# Substitutions in a minibinder against an HTH hxlR-type domain-containing protein

The target is an HTH hxlR-type domain-containing protein from Methanomicrobiales.

Target sequence: MAINSESDALPIHVYIRVIGGKWKPEILWFLRKGPVRFGELMKLIPGITQVTLTKNLRELEADGIVIRTVFPEIPPRVEYSLTEFGESVFPVLDAISAWGRRFFRYKKEIPEE

Starting minibinder sequence: SALTEEQFLDLIAAAMALAYAERKLNGEPEDGEEPGELSEEERKFFEDMARFARMTINRILNQ

A model of the two together, with the target as the first chain:
């Protein structure tokens, strides 16, 4: 999805669009460690379907976050990795993770009804 | 006074969590999800998330 004008985008809206949602942060966390194959991502992210992973990878690629590389082996090997821009979003992802850990602790200390 | 970088990033994280929780509570599906009603347990989870996110935001902005 393209923004009609970059001058109209709010900083938080950009982060939500590019790295928000249930699946994209997890995908990005695993790609932080280096190139990963599609099948490996499927194993690393419980509950994700092939259709959902494909869609999210295509969106990340279209947003310039992820690169899909095809190596001409027999059979061909396909790997996903981060662009330089993709690497730059990790301070935000780190903050999301830290907030989530605090939320999880908060949840455990709420009295049940 | 001005926010530290850590406070600013925490504010962004809380705002994203709040937006996510409110989408779920309003019945907006995410990618790969079917539209549907939240269970009572799921509703409470997202209500708690929104509450904690608002608490985070208020603490940072009301310093």
């Amino acid at each position: 999805m393209a923004i009609n004008s970059e001058s109209d985008a709010l900083p938080i809206h950009v982060y939500i669009r590019v790295i928000g949602g249930k699946w994209k942060p997890e995908i990005l966390w695993f790609l932080r460690k280096g190139p990963v194959r599609f099948g490996e991502l499927m194993k690393l992210i419980p509950g994700i379907t092939q259709v959902t992973l494909t869609k999210n990878l295509r969106e990340l690629e279209a947003d310039g976050i992820v690169i899909r590389t095809v190596f001409p082996e027999i059979p061909p090997r396909v790997e996903y990795s981060l662009t330089e821009f993709g690497e730059s979003v990790f301070p935000v992802l780190d903050a999301i993770s830290a907030w989530g850990r605090r939320f999880f602790r908060y949840k455990k200390e709420i009295p049940e009804e | 006074s001005a926010l530290t970088e850590e406070q600013f990033l925490d504010l962004i994280a809380a705002a994203m969590a709040l937006a996510y929780a409110e989408r779920k509570l309003n019945g907006e599906p995410e990618d790969g999800e079917e539209p549907g009603e939240l269970s009572e347990e799921e509703r409470k989870f997202f209500e708690d998330m929104a509450r904690f996110a608002r608490m985070t935001i208020n603490r940072i902005l009301n310093q």

All structures and binding outcomes here come from computed predictions, and none is measured.

## Trial 1: F to M at position 52

The variant with F to M at position 52 shows essentially no change in predicted affinity, so the starting design remains the template, the best design so far. In the binder's second helix, M52 lies against target W99, R102, F103 and Y106, just as F52 does. Binder E33 gains a salt bridge to target K22, while binder M55 and T56 lose some packing. A flexible hydrophobic chain apparently can replace the ring on this largely aromatic surface.

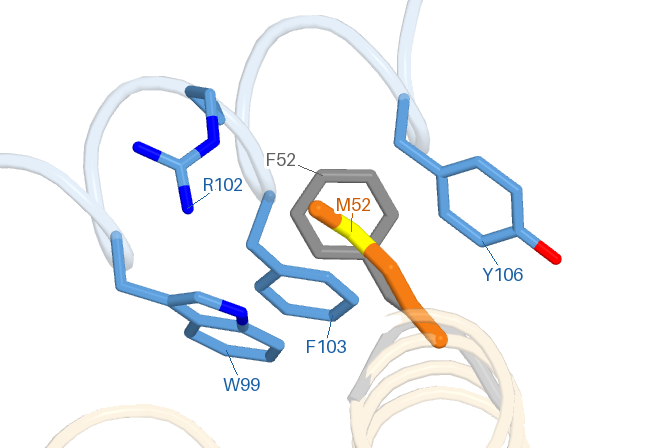
F to M at position 52 beside target W99, R102, F103 and Y106, with the old side chain gray, the new one orange and target residues blue. These views use one predicted model apiece and draw its polar contacts as dashes; only those that persist from model to model count as bonds in the text.

## Trial 2: M to Q at position 49

According to the structural model, M to Q at position 49 increases binding, and the variant becomes the template. Q49, in the second helix, keeps methionine's packing against target W99 and F103. Elsewhere, binder L11 meets target I12 and binder E33 pairs with target K22. Glutamine may suit a partly exposed site, with its methylenes against the rings and its amide toward water, although the unchanged local contacts do not establish this.

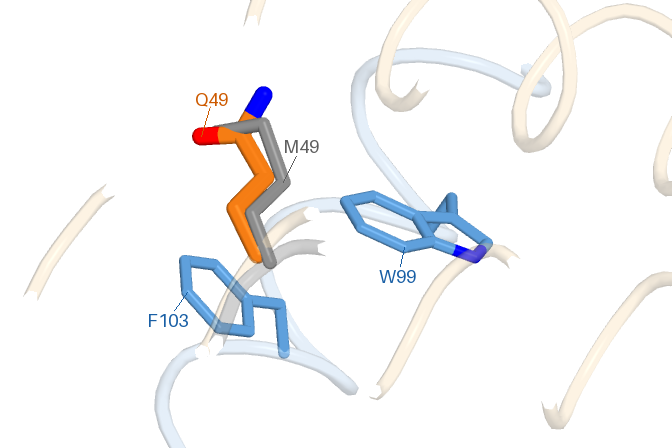
M to Q at position 49, with target W99 and F103.

## Trial 3: Y to D at position 20, D to T at position 48

With Y to D at position 20 and D to T at position 48, predicted affinity falls far below the template's. Y20, in the first helix, rests on target loop residues G21 and K22, whereas D20 finds no stable partner. T48 keeps target F103 and adds Y106, but as a neutral residue it cannot maintain the salt bridge from D48 to target K107. Either loss could contribute.

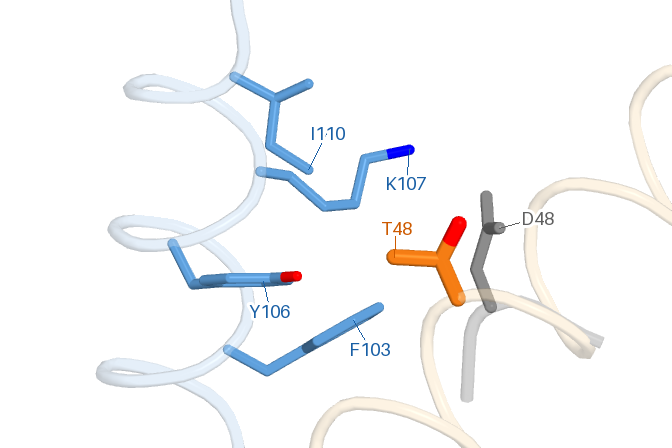
D to T at position 48, with target F103, Y106, K107 and I110.

## Trial 4: L to Y at position 9, A to L at position 14, A to E at position 19

Under L to Y at position 9, A to L at position 14 and A to E at position 19, modelled binding is much worse. Within the first helix, Y9 retains target P91 and V92, L14 retains target W99, and E19 presses on target I16, which A19 only grazes. However, binder A13 and A53 lose target W99, and binder L11 loses target I12. The added bulk may hold the helices away from the target.

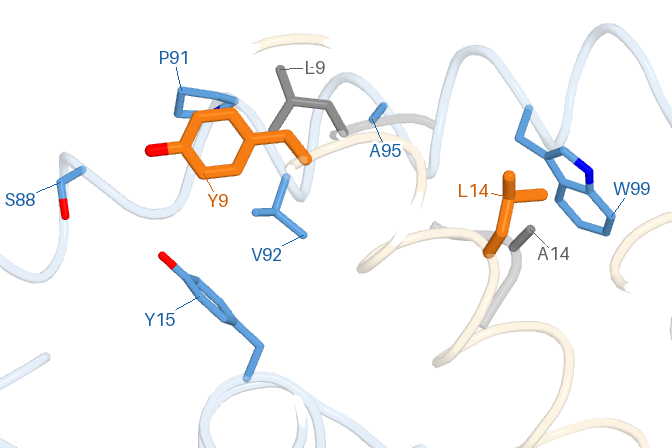
L to Y at position 9 and A to L at position 14, with target Y15, S88, P91, V92, A95 and W99.

## Trial 5: I to L at position 12, A to N at position 53

The variant combining I to L at position 12 with A to N at position 53 suffers a large loss in predicted affinity and cannot be placed reliably on the target. In the template, binder I12 sits among target I12, Y15 and V92, and binder A53 lies against target W99. Leucine's different branching or asparagine's larger, polar side chain could spoil these fits, but their effects cannot be separated.

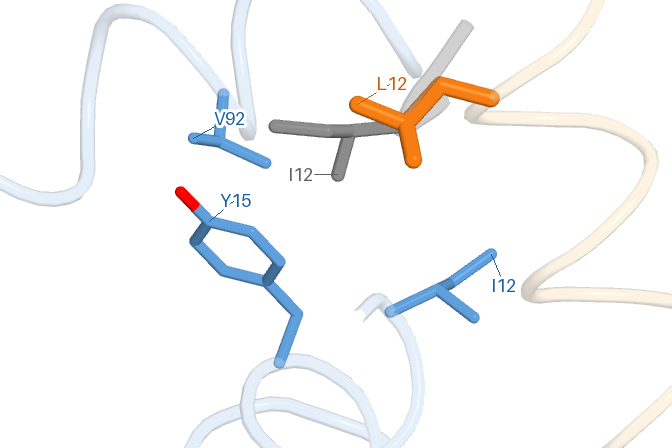
I to L at position 12, with target I12, Y15 and V92.

## Trial 6: M to V at position 16, E to D at position 30

The model predicts that M to V at position 16 with E to D at position 30 increases binding, and both enter the template. V16 stays hydrophobic and keeps target Y15, I16 and I96, although it no longer reaches I19. In the binder's loop, D30 contacts target K22 as E30 does, and neighboring D31 gains a hydrogen bond to target N56. The shorter acid may seat the loop better, but neither substitution is tested alone.

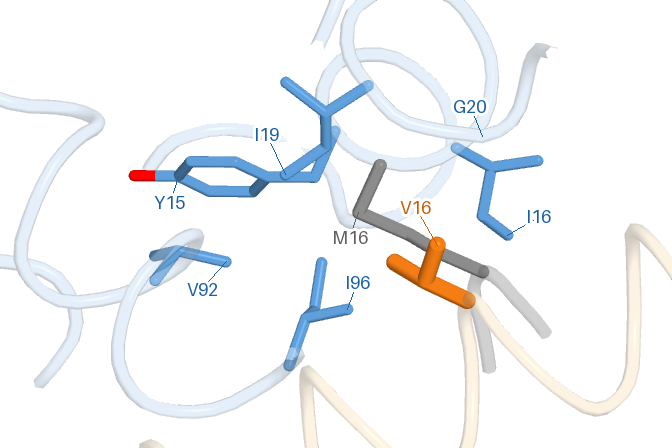
M to V at position 16, with target Y15, I16, I19, G20, V92 and I96.

## Trial 7: F to S at position 8, A to Y at position 14

After F to S at position 8 and A to Y at position 14, predicted affinity is lower than the template's. The small S8 loses the contacts F8 makes with target I3 and N4. Y14 keeps target W99 and forms a hydrogen bond to R102, but binder D10 loses its salt bridge to that arginine. Binder L9 and A13 also lose target V92 and W99, respectively. The new hydrogen bond seems insufficient to offset these losses.

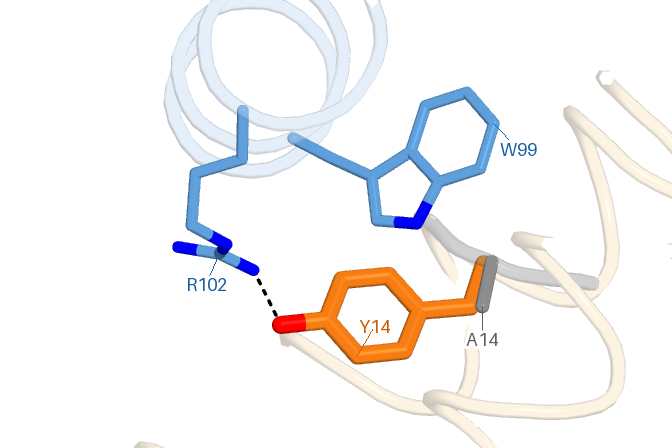
A to Y at position 14, with target W99 and R102.

## Trial 8: D to S at position 10

Under D to S at position 10, modelled binding is about the same, and the template keeps D10. The salt bridge to target R102 gives way to glancing contacts with A95 and R102. Binder A13 and A14 also lose target W99, and binder D48 loses target I110. The bridge therefore appears dispensable, perhaps because water competes for an exposed charge pair.

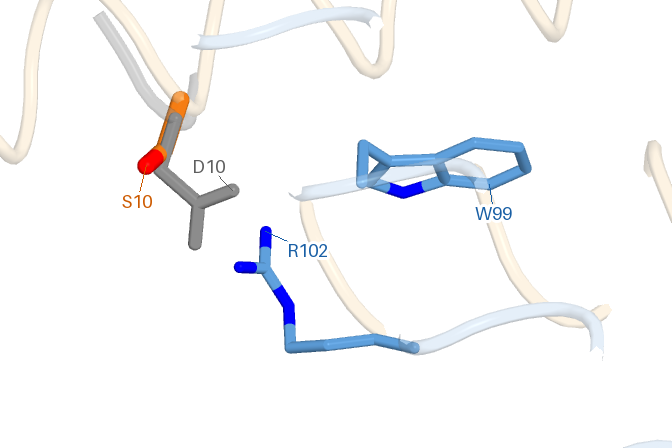
D to S at position 10, with target W99 and R102.

## Trial 9: L to I at position 9, Q to L at position 49

Combining L to I at position 9 with Q to L at position 49 gives a large loss in predicted affinity. I9 contacts target A95 in place of P91 and V92, suggesting that branching nearer the backbone fits this patch less well. L49 keeps target W99 and F103, while binder D48 loses target I110. The contacts change most at position 9, but removing glutamine may also matter.

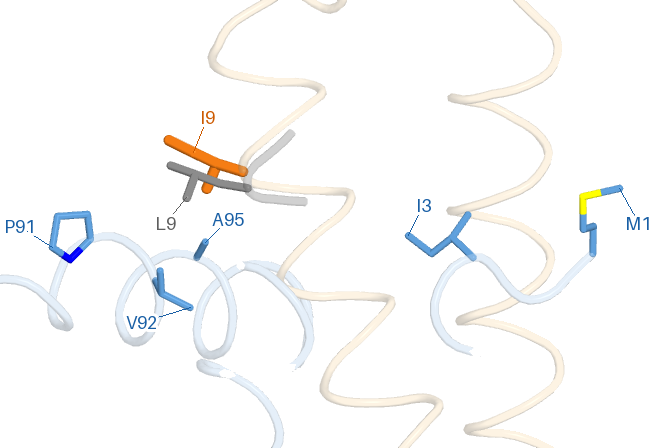
L to I at position 9, with target M1, I3, P91, V92 and A95.

## Trial 10: A to D at position 17

According to the model, A to D at position 17 sharply decreases binding and leaves no dependable bound arrangement. The methyl group of A17, in the first helix, lies against target W99. Aspartate would force a larger, charged group against that ring, probably with a cost in both crowding and lost hydration. As the only substitution, it identifies a sensitive position.

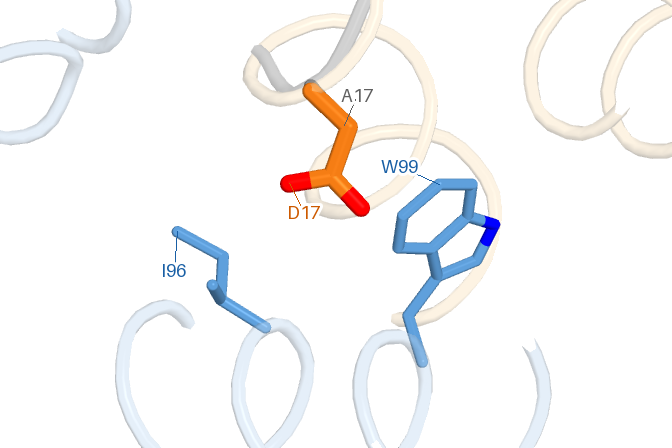
A to D at position 17, with the variant laid onto the earlier design's pose beside target I96 and W99.

## Trial 11: F to Y at position 8, A to S at position 15, V to M at position 16

With F to Y at position 8, A to S at position 15 and V to M at position 16, predicted affinity improves, and all three enter the template. Y8 contacts target A9 instead of I3 and N4. S15 only brushes target I12 and I16, whereas A15 packs against target I12. The restored M16 again reaches target I19, and binder Y20 regains target K22. Fuller hydrophobic packing at position 16 is a plausible contributor, though credit cannot be assigned.

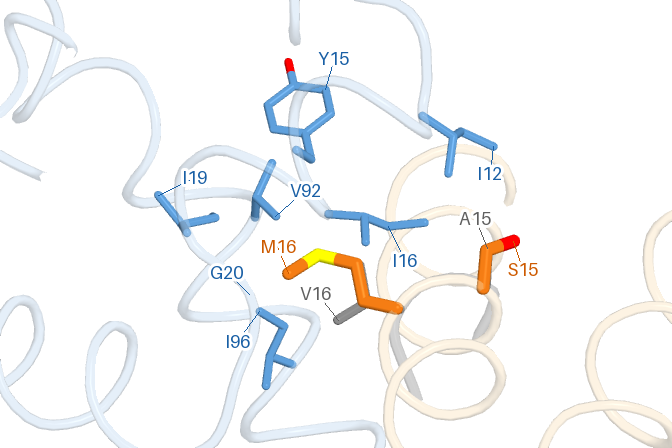
V to M at position 16 and A to S at position 15, with target I12, Y15, I16, I19, G20, V92 and I96.

## Trial 12: L to M at position 9, T to I at position 56

Under L to M at position 9 and T to I at position 56, modelled binding is worse. M9 keeps target P91 and V92 but loses I3. In the second helix, T56 both packs against target W99 and forms a hydrogen bond to it. I56 lacks the hydroxyl and makes only marginal contact. Either the lost polar bond or the reduced packing could explain the decline.

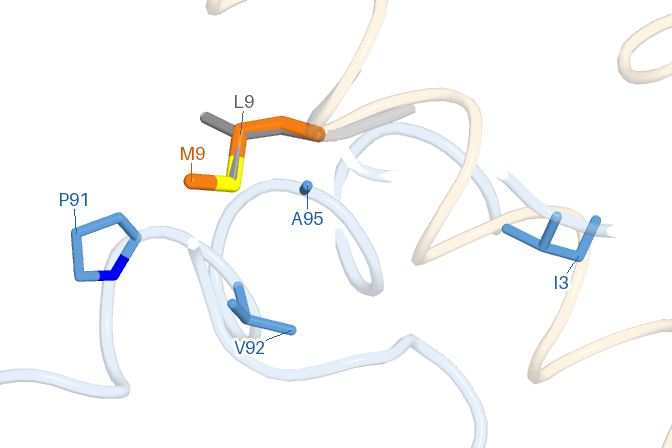
L to M at position 9, with target I3, P91, V92 and A95.

## Trial 13: F to Y at position 45

The variant with F to Y at position 45 shows no appreciable change in predicted affinity, and the template keeps F45. Y45, in the second helix, preserves contact with target F103 and K107 but loses F104, while binder Y20 loses target K22. The shared aromatic ring presumably supplies the useful packing, with no evident benefit from the hydroxyl.

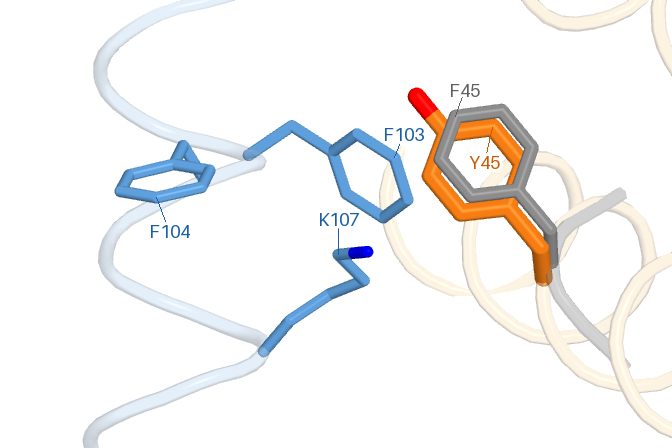
F to Y at position 45, with target F103, F104 and K107.

## Trial 14: F to Y at position 52, A to F at position 53

In the model, F to Y at position 52 with A to F at position 53 greatly decreases binding, and no credible complex emerges. Both original residues touch target W99, with F52 also covering R102, F103 and Y106. Replacing the A53 methyl group with a ring probably crowds W99, although the new hydroxyl at position 52 cannot be excluded as a cause.

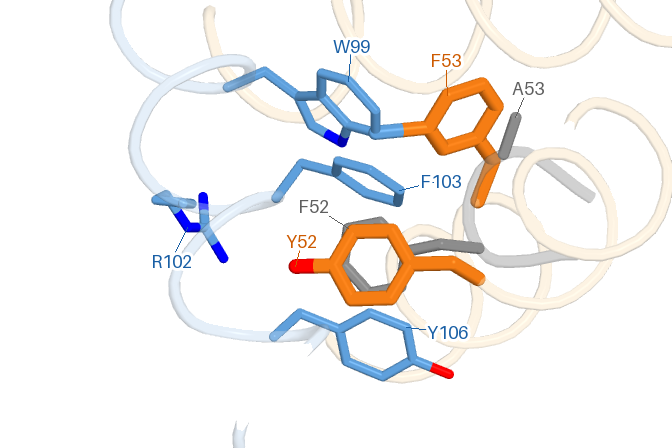
F to Y at position 52 and A to F at position 53, with target W99, R102, F103 and Y106.

## Trial 15: L to F at position 9, D to W at position 10, F to D at position 52

After L to F at position 9, D to W at position 10 and F to D at position 52, predicted affinity is far below the template's, and the binder's placement is uncertain. Large rings replace the leucine on target I3, P91 and V92 and the aspartate paired with target R102. D52 would bring charge to an aromatic patch that accepts phenylalanine or methionine. Crowding and charge burial are both plausible causes.

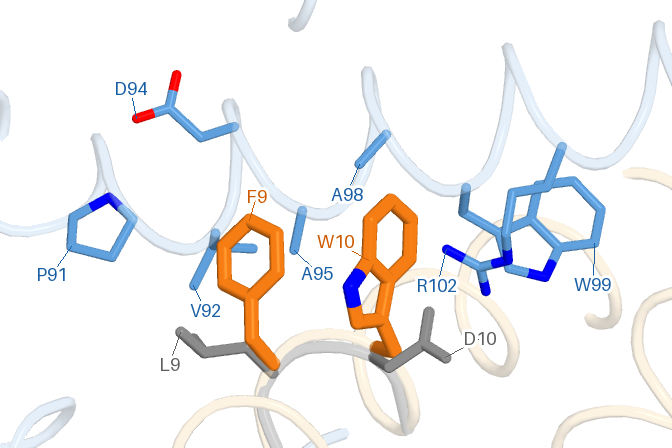
L to F at position 9 and D to W at position 10, with the variant laid onto the earlier design's pose beside target P91, V92, D94, A95, A98, W99 and R102.

## Trial 16: Y to F at position 8, Y to F at position 20

Under Y to F at both positions 8 and 20, modelled binding is much worse. Neither phenylalanine holds a lasting contact, whereas Y8 touches target A9 and Y20 touches target G21 and K22. Binder L11 and I12 also lose target I12, and binder I12 loses target Y15. Earlier templates tolerate F8, which casts suspicion on position 20, but the contacts do not explain why a hydroxyl would matter.

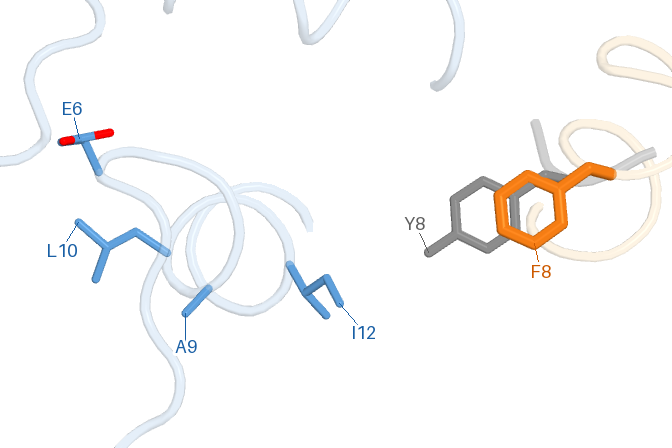
Y to F at position 8, with target E6, A9, L10 and I12.

## Trial 17: I to K at position 12, A to S at position 13, F to M at position 45

The variant with I to K at position 12, A to S at position 13 and F to M at position 45 shows a large loss in predicted affinity, with no well-defined binding mode. K12 would carry charge into the hydrophobic patch of target I12, Y15 and V92. S13 adds polarity where alanine meets target A95, I96 and W99, and M45 removes the ring beside target F103, F104 and K107. Burying lysine seems especially costly, but this is not isolated.

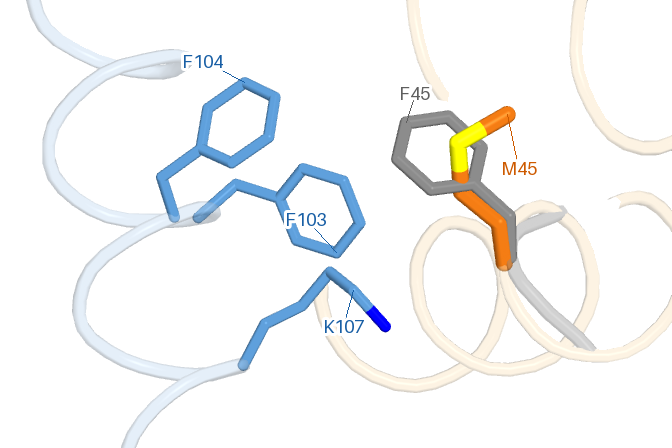
F to M at position 45, with the variant laid onto the earlier design's pose beside target F103, F104 and K107.

## Trial 18: F to L at position 45, A to V at position 53

The model predicts that F to L at position 45 with A to V at position 53 strongly decreases binding, again without a reliable placement. Leucine offers less flat surface to target F103, F104 and K107, and valine adds bulk beside target W99. Asparagine, phenylalanine and valine at position 53 all accompany large losses, suggesting limited space, though each comes with another substitution.

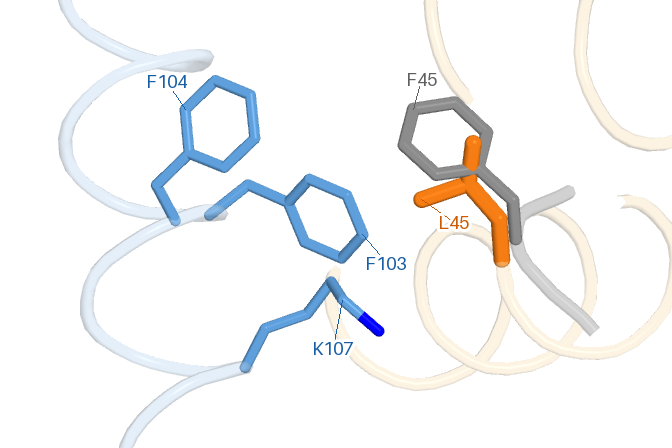
F to L at position 45, with target F103, F104 and K107.

## Final design

The best design is the template from trial 11, with much stronger predicted binding than the start and a confidently modelled interface. It carries F to Y at position 8, A to S at position 15, E to D at position 30 and M to Q at position 49.

Final sequence: SALTEEQYLDLIAASMALAYAERKLNGEPDDGEEPGELSEEERKFFEDQARFARMTINRILNQ

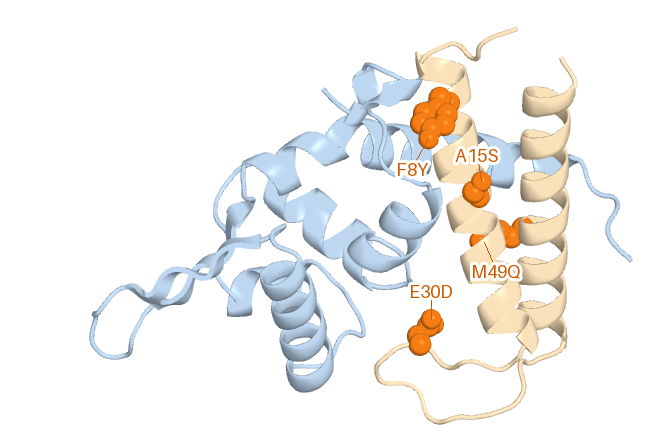
The whole final complex, with the target pale blue, the binder pale orange and side chains that differ from the start as orange spheres.

## What the predictions favor

The predictions favor close packing from both binder helices around target W99. Binder A13, A14, A17 and A53 supply small nonpolar surfaces, Q49 lies alongside, and T56 adds a hydrogen bond. Aspartate at position 17 is clearly disfavored, while the case against bulk or polarity at positions 13, 14 and 53 rests on combined substitutions.

Along the first helix, the favored hydrophobic residues are L9 against target I3, P91 and V92, I12 against target I12, Y15 and V92, and M16, or possibly valine, against target Y15, I16 and I96. In the second helix, the target patch around F103 accepts phenylalanine or tyrosine at position 45 and phenylalanine or methionine at position 52, and glutamine is preferred to methionine at position 49.

At the edges, the best design keeps Y8 by target A9, Y20 and D30 by target K22, D31 by target K55 and N56, and D48 by target K107, while the D10 salt bridge appears optional. The predictions argue against charge in the hydrophobic patches, larger side chains beside W99, and assuming that a similar residue will preserve the fit.